Designing a minibinder against a polyketide cyclase

The target is a polyketide cyclase from Pseudomonadota, possibly a single domain of it: MSDDALQLGTITTHGDGHQGRLTRTFEHPAAKVWGMLTEPASMAQWLSSGTIEQRPGGHVRIDFVDSGIVIDSHVTAFEAGRLLEYSWSSGSEPQRPLRWELAPVADGTQLTLTVGVPAGEDAAKACAGFEGHLQMLAAALEGVPIKFPFETYMKARQGYKDRLGA

The starting binder has 90 residues: GELSAEEKVLEIAENGDFKETISYIASSDELIELLEALGYGDKETIRRIVKYMKRNADYISEYFGDSIETFDDLEDVFDAVFDQHNPFGR

Modelled complex:
Amino acid sequence: MSDDALQLGTITTHGDGHQGRLTRTFEHPAAKVWGMLTEPASMAQWLSSGTIEQRPGGHVRIDFVDSGIVIDSHVTAFEAGRLLEYSWSSGSEPQRPLRWELAPVADGTQLTLTVGVPAGEDAAKACAGFEGHLQMLAAALEGVPIKFPFETYMKARQGYKDRLGA
Amino acid sequence: GELSAEEKVLEIAENGDFKETISYIASSDELIELLEALGYGDKETIRRIVKYMKRNADYISEYFGDSIETFDDLEDVFDAVFDQHNPFGR
């Protein structure tokens, strides 16, 4: 159980870039996990304020008000309660697909996040950032949201860099 | 010569607390321009992040506060805080 909180995902080459695959198992129903991924008030607890129109081609807007950074993109894959994909980008930026997949398991829900990292971008930093946000997601699911876990981020970034042979 | 902004901020970090270090960065056009040149975003974004760091200095310093000896150490703090807001940043 605690081992899963510290276990890193994988980063592999994918085209000219990289693909990260991060997995968590939550002792919560899939519907609750899905709500955390898609409902504005819930997203604010672990990622940032945002809206996602839940349909293929639906608009995605996530605002990081403390920095002014905005994600403004569209849903590129969708199955209600099980699959959500959109790009972590806005405007003319490269496509950075995030694919969220939920599967029921014996005592809860397995979440798999696939992180598409374009060529030339730092896959270790990207995946480490999402490791931190996934830890925040776990805490929010327990009703006790936490601030961004810098220790987790720094350990994850180094772990991913080591696996990439940097 | 006088100390560069980089040298001054590291002197403050060595002798002051984390919040004082961040306050110096907030007041230094040279450091803001350097962070912009390093790819952290435009000046408005960087100033917002620095303001966030000031508000959360106690929490951030729990993990970074006594380890800032070089500008690369300071970049690690900015990387972590920026990645919190945009994992694909920089």
């Amino acid at each position: 159980m605690s081992d899963d909180a510290l276990q890193l995902g994988t980063i592999t080459t994918h085209g000219d870039g990289h693909q990260g695959r991060l997995t968590r198992t939550f002792e919560h129903p899939a519907a609750k996990v899905w709500g955390m991924l898609t409902e504005p008030a819930s997203m604010a607890q672990w990622l940032s304020s945002g809206t996602i129109e839940q349909r293929p081609g639906g608009h995605v807007r996530i605002d990081f008000v403390d920095s002014g950074i905005v994600i403004d993109s569209h849903v590129t894959a969708f199955e209600a309660g099980r699959l959500l994909e959109y790009s972590w980008s806005s405007g003319s930026e490269p496509q950075r697909p995030l694919r969220w997949e939920l599967a029921p398991v014996a005592d809860g829900t397995q979440l798999t996040l696939t992180v598409g990292v374009p060529a030339g971008e730092d896959a270790a930093k990207a995946c480490a950032g999402f490791e931190g946000h996934l830890q925040m997601l776990a805490a929010a699911l327990e009703g006790v949201p936490i601030k961004f876990p810098f220790e987790t981020y720094m350990k994850a970034r180094q772990g991913y860099k080591d696996r990439l042979g940097a | 010569g006088e100390l560069s902004a980089e040298e001054k901020v590291l002197e403050i970090a060595e002798n002051g607390d984390f919040k004082e270090t961040i306050s110096y960065i907030a007041s230094s056009d040279e450091l803001i321009e350097l962070l912009e040149a390093l790819g952290y975003g435009d000046k408005e974004t960087i100033r917002r992040i620095v303001k966030y760091m000031k508000r959360n200095a106690d929490y951030i310093s729990e993990y970074f506060g006594d380890s800032i000896e070089t500008f690369d150490d300071l970049e690690d703090v900015f990387d972590a805080v920026f990645d919190q807001h945009n994992p694909f940043g920089r």

All structures and binding changes here come from computer predictions, not laboratory experiments.

1. Q: What do Thr45Ala and Phe64His do to the starting binder, our first working design?

A: Computed binding drops sharply, and both are discarded. Ala45 loses threonine's contact with the target's Ile69. His64, in the same binder helix, keeps the target's Met154 but loses Phe150. Both swaps give up nonpolar contact, a plausible cause, though their shares cannot be separated.

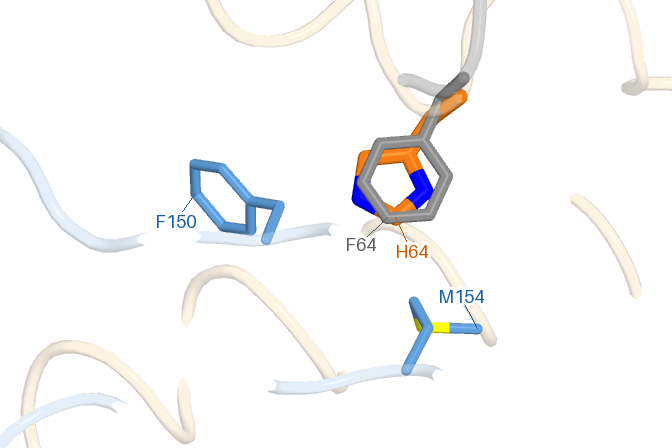
Binder swap Phe64His beside Phe150 and Met154, with the old side chain gray, the new one orange and target residues blue. Each close-up shows one of several predicted models, with close polar atoms joined by dashes; some don't hold up in repeat predictions, and the text doesn't count them.

2. Q: How does Asn56Glu fare?

A: It outperforms in silico and becomes the working design. Asn56 only grazes the target's Lys147, whereas the longer, negatively charged glutamate forms a salt bridge with it. That charge pairing probably explains the gain.

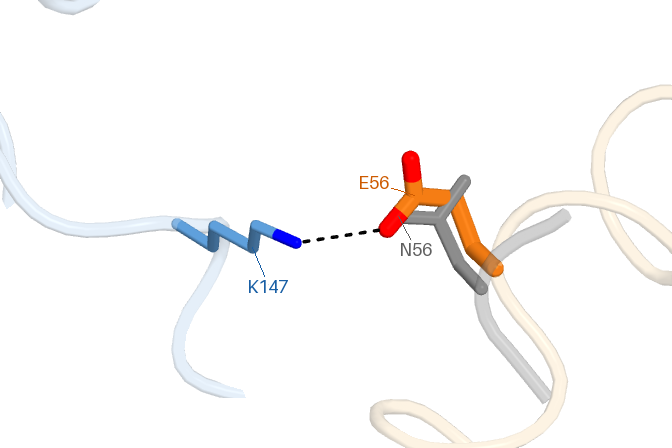
Asn56Glu with the target's Lys147.

3. Q: What happens with Ala80Phe and Phe88Ile together?

A: The calculation strongly disfavors them. The binder's loop residue Phe88 sits among the target's Trp88, Arg96, Leu98, Val115, Val117, Ala126 and Phe130; isoleucine retains only Arg96. Helical Phe80 adds the target's Phe148, but binder Tyr59 and Ile60 lose its Phe150. An emptied pocket, crowding at position 80, or both could be responsible.

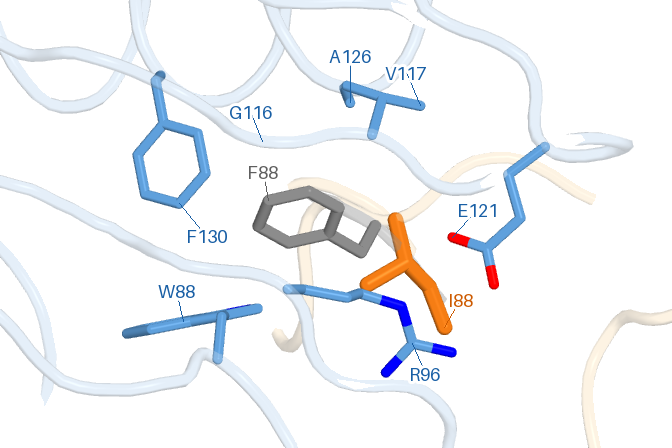
Phe88Ile with target residues including Trp88, Arg96, Val117 and Phe130.

4. Q: And Tyr59Val?

A: The predicted effect is negative. From its helix, Tyr59 lies against the target's Lys147 and Phe150 and hydrogen-bonds to the backbone of Phe148. Valine keeps only Lys147, suggesting that this position needs tyrosine's reach and hydroxyl.

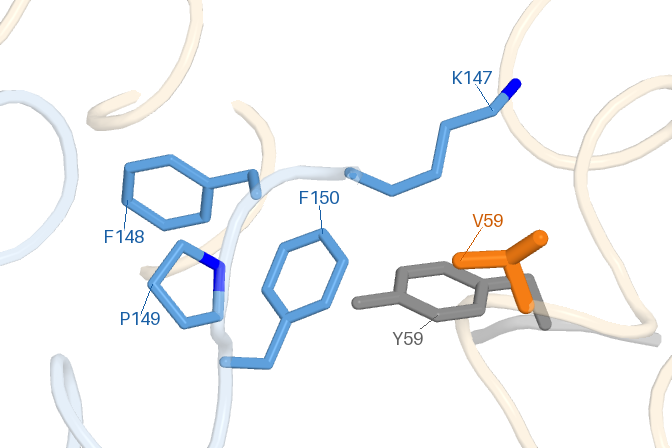
Tyr59Val with the target's Lys147, Phe148, Pro149 and Phe150.

5. Q: What comes of pairing Arg48Tyr with Glu56Asp?

A: This candidate is less likely to bind, by the model. Arg48 rests on the target's loop residue Ser67 and neighboring Gly68, while tyrosine touches only Ser67. Asp56 still forms the salt bridge to the target's Lys147. The lost contact or the shorter acid may matter, but neither swap is tested alone.

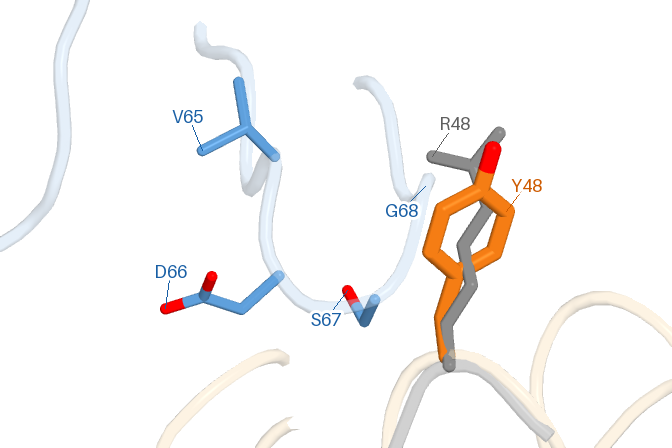
Arg48Tyr with the target's Val65, Asp66, Ser67 and Gly68.

6. Q: How do Thr45Ile and Asp83Ala compare with the working design?

A: Computed binding goes up, and both are carried forward. Ile45 meets the target's Ile69 as threonine does, but with a wholly nonpolar side chain. Helical Ala83 gives up aspartate's hydrogen bond to the target's Tyr153, stays against that ring and adds Phe148. Binder His85 also gains the target's Asp66. Nonpolar groups may suit these hydrophobic neighbors better, although the credit belongs to the pair.

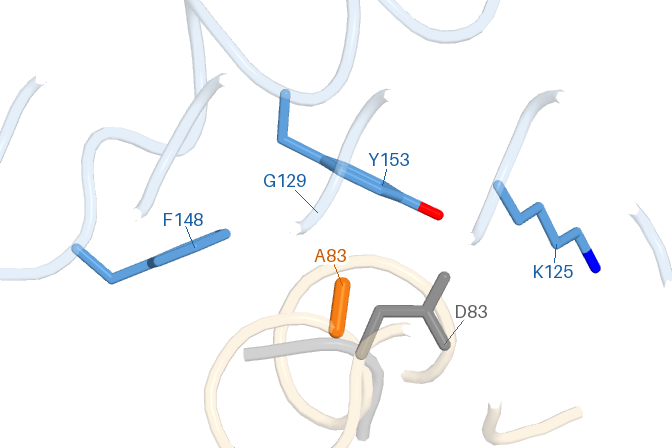
Asp83Ala with the target's Lys125, Gly129, Phe148 and Tyr153.

7. Q: What about Glu56Asp combined with Asp79Asn?

A: The candidate underperforms in silico. Asp56 again holds the target's Lys147. Helical Asp79 forms salt bridges with the target's Lys125 and Arg157, whereas neutral asparagine merely touches Lys125. Losing those bridges is a likely cost, but Glu56Asp may contribute too.

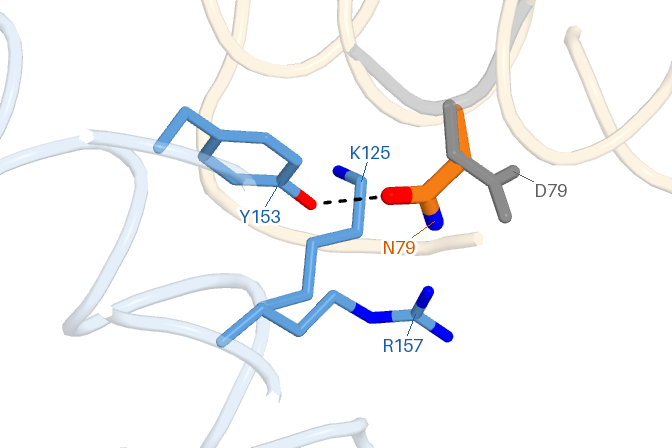
Asp79Asn with the target's Lys125, Tyr153 and Arg157.

8. Q: What does Gly89Arg do?

A: Computed binding is essentially unchanged, so Gly89 stays. This loop glycine has no lasting target contact. Arg89 makes a backbone-to-backbone hydrogen bond with the target's Asp122, but brings positive charge near its Lys125 as binder Arg90 moves away. One unfavorable pairing may simply replace another.

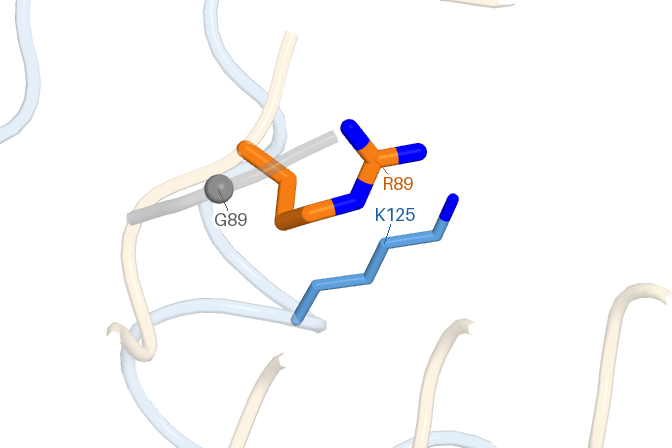
Gly89Arg with the target's Lys125.

9. Q: And if Phe88Tyr accompanies Gly89Arg?

A: The predicted effect is neutral, and neither is kept. Tyr88 preserves most of phenylalanine's pocket contacts, losing the target's Leu98 while gaining a hydrogen bond to the backbone of Gly116. Arg89 again sits near the target's like-charged Lys125. The pocket appears to accept either ring.

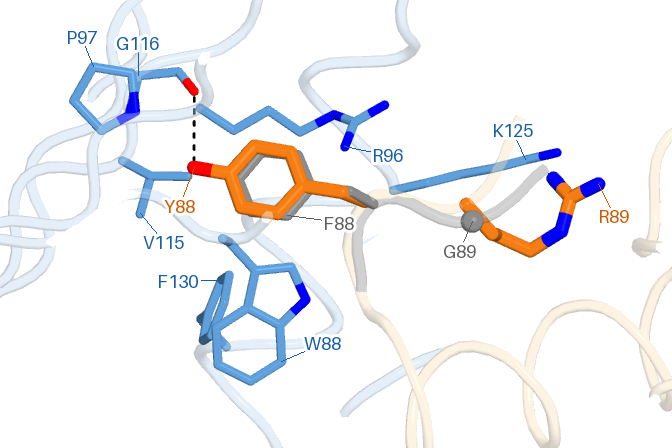
Phe88Tyr and Gly89Arg with target residues including Trp88, Gly116, Lys125 and Phe130.

10. Q: Where do Gln84Glu and Asn86Gly lead?

A: They perform about level with the working design, which stands. Glu84 keeps glutamine's contacts with the target's His133 and Phe148. In the binder's loop, Gly86 loses asparagine's contact with the target's Ile69 and its hydrogen bond to Trp88. Binder Phe82 and Pro87 take over those respective roles, perhaps compensating, while binder Phe88 loses two pocket contacts.

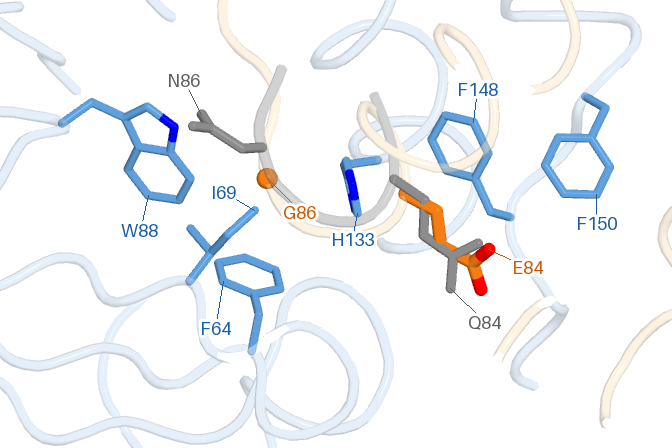
Gln84Glu and Asn86Gly with target residues including Ile69, Trp88, His133 and Phe148.

11. Q: What does Gln84Glu do alone?

A: The calculation shows no real preference, and Gln84 remains. Both residues lie against the target's Phe148 and bond to its His133 through their own backbone. A backbone hydrogen bond needs no particular side chain, which may explain the tolerance.

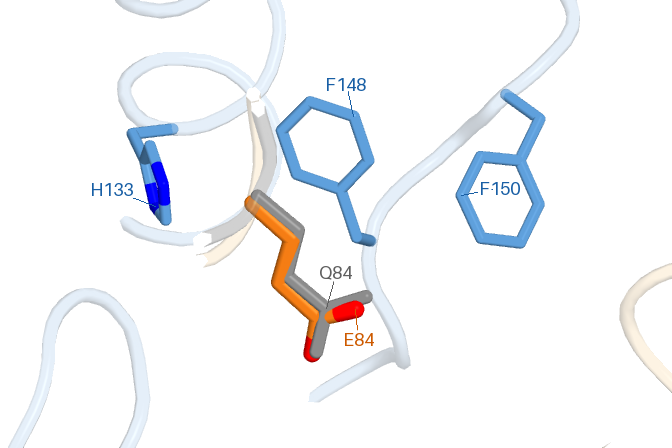
Gln84Glu with the target's His133, Phe148 and Phe150.

12. Q: How does Asp76Glu turn out?

A: Computed binding goes down. Glutamate still touches the target's Met154 but loses aspartate's salt bridge to Arg157. One helical turn away, binder Asp79 also loses its bridge to the target's Lys125. The charge is the same, so the extra length probably upsets the geometry.

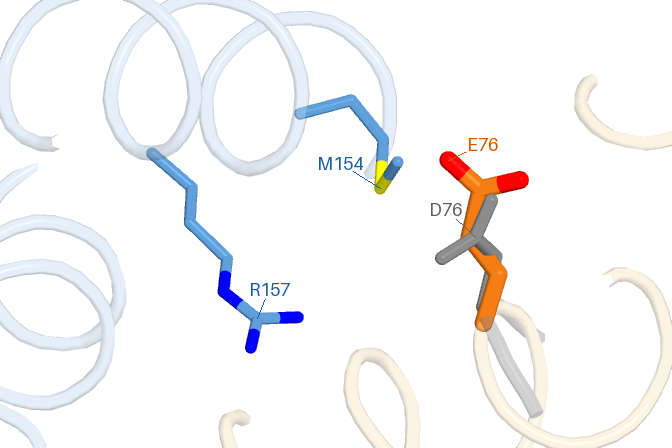
Asp76Glu with the target's Met154 and Arg157.

13. Q: What is the result of Tyr63Asn with Gly89Arg?

A: The calculation disfavors the pair. Tyr63 covers Phe150, Glu151 and Met154 on a target helix, while asparagine reaches only Phe150. Arg89 now lies against the target's positively charged Arg96. Since Gly89Arg alone is neutral, the missing ring is the likelier cause.

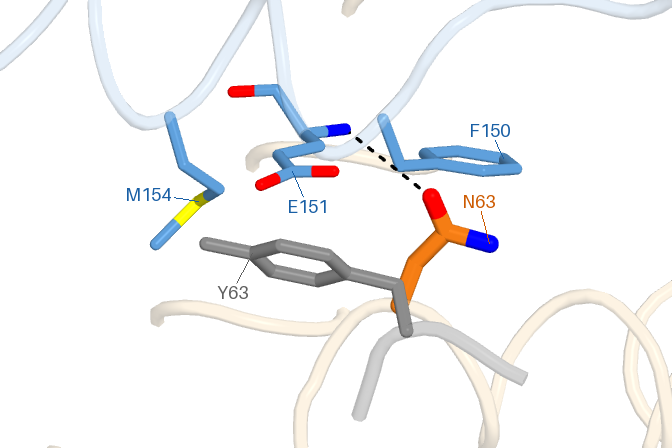
Tyr63Asn with the target's Phe150, Glu151 and Met154.

14. Q: What follows from Ile49Val?

A: Predicted binding holds steady, and Ile49 is retained. Both side chains reach from the binder's helix to the target's Ser67, so isoleucine's extra carbon seems to add little.

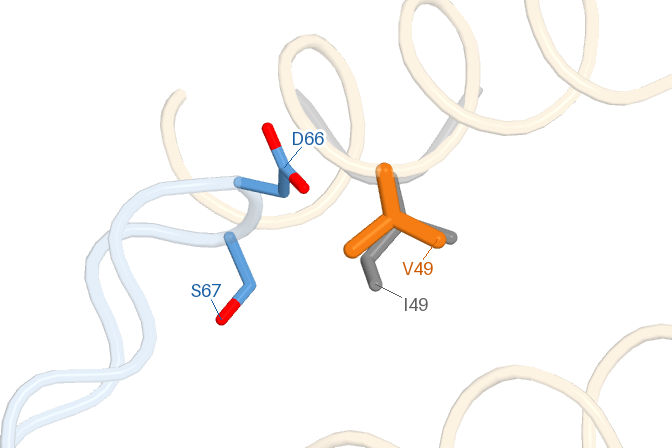
Ile49Val with the target's Asp66 and Ser67.

15. Q: How does Phe88Tyr fare by itself?

A: It is about as likely to bind, by the model, and is not adopted. Tyrosine again trades the target's Leu98 for a hydrogen bond to the backbone of Gly116. Placing a polar hydroxyl in a largely hydrophobic pocket may cost about what that bond returns.

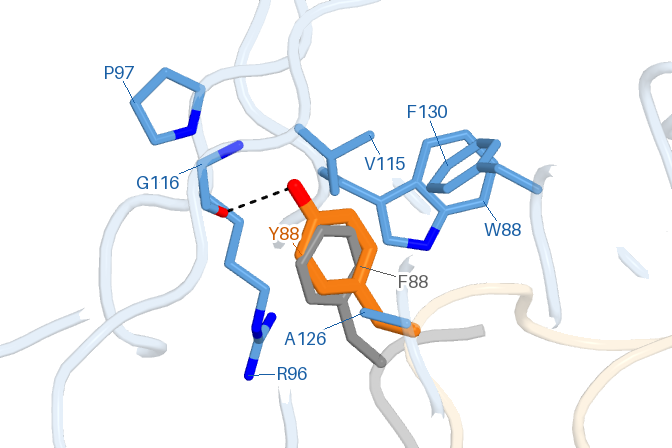
Phe88Tyr with target residues including Trp88, Val115, Gly116 and Phe130.

The best design is candidate 6, carrying Thr45Ile, Asn56Glu and Asp83Ala. It far outperforms the start in silico, and its interface is confidently predicted.

Its sequence is: GELSAEEKVLEIAENGDFKETISYIASSDELIELLEALGYGDKEIIRRIVKYMKREADYISEYFGDSIETFDDLEDVFDAVFAQHNPFGR

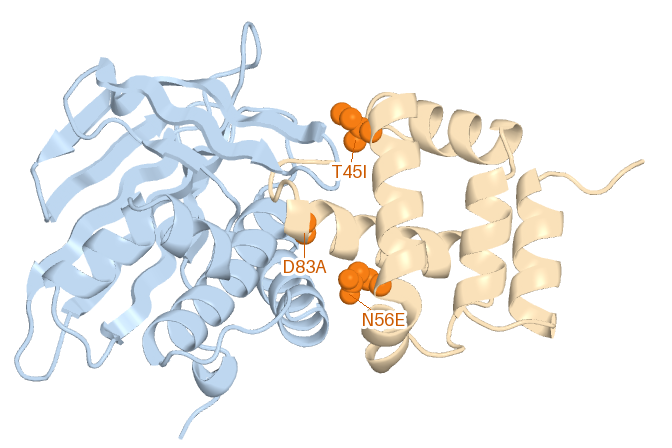
The final complex, with the target pale blue, the binder pale orange and side chains that differ from the start as orange spheres.

What does this target want from a binder? The predictions favor aromatic side chains at binder positions 59, 63 and 64, around the target's Phe150 and Met154, and phenylalanine or tyrosine at 88, in the pocket beside the target's Trp88 and Phe130. They favor acids facing the target's positive charges: Glu56 for Lys147, Asp76 for Arg157, and Asp79 for Lys125 and Arg157. Nonpolar Ile45 and Ala83 are favored as a pair, while binder positions 49, 84, 86 and 89 tolerate the swaps tried.

The calculations argue against shrinking Tyr59 or lengthening Asp76. On the less certain evidence of paired swaps, they also discourage replacing the rings at 63, 64 and 88 with smaller side chains, enlarging Ala80, neutralizing Asp79 or putting tyrosine in place of Arg48.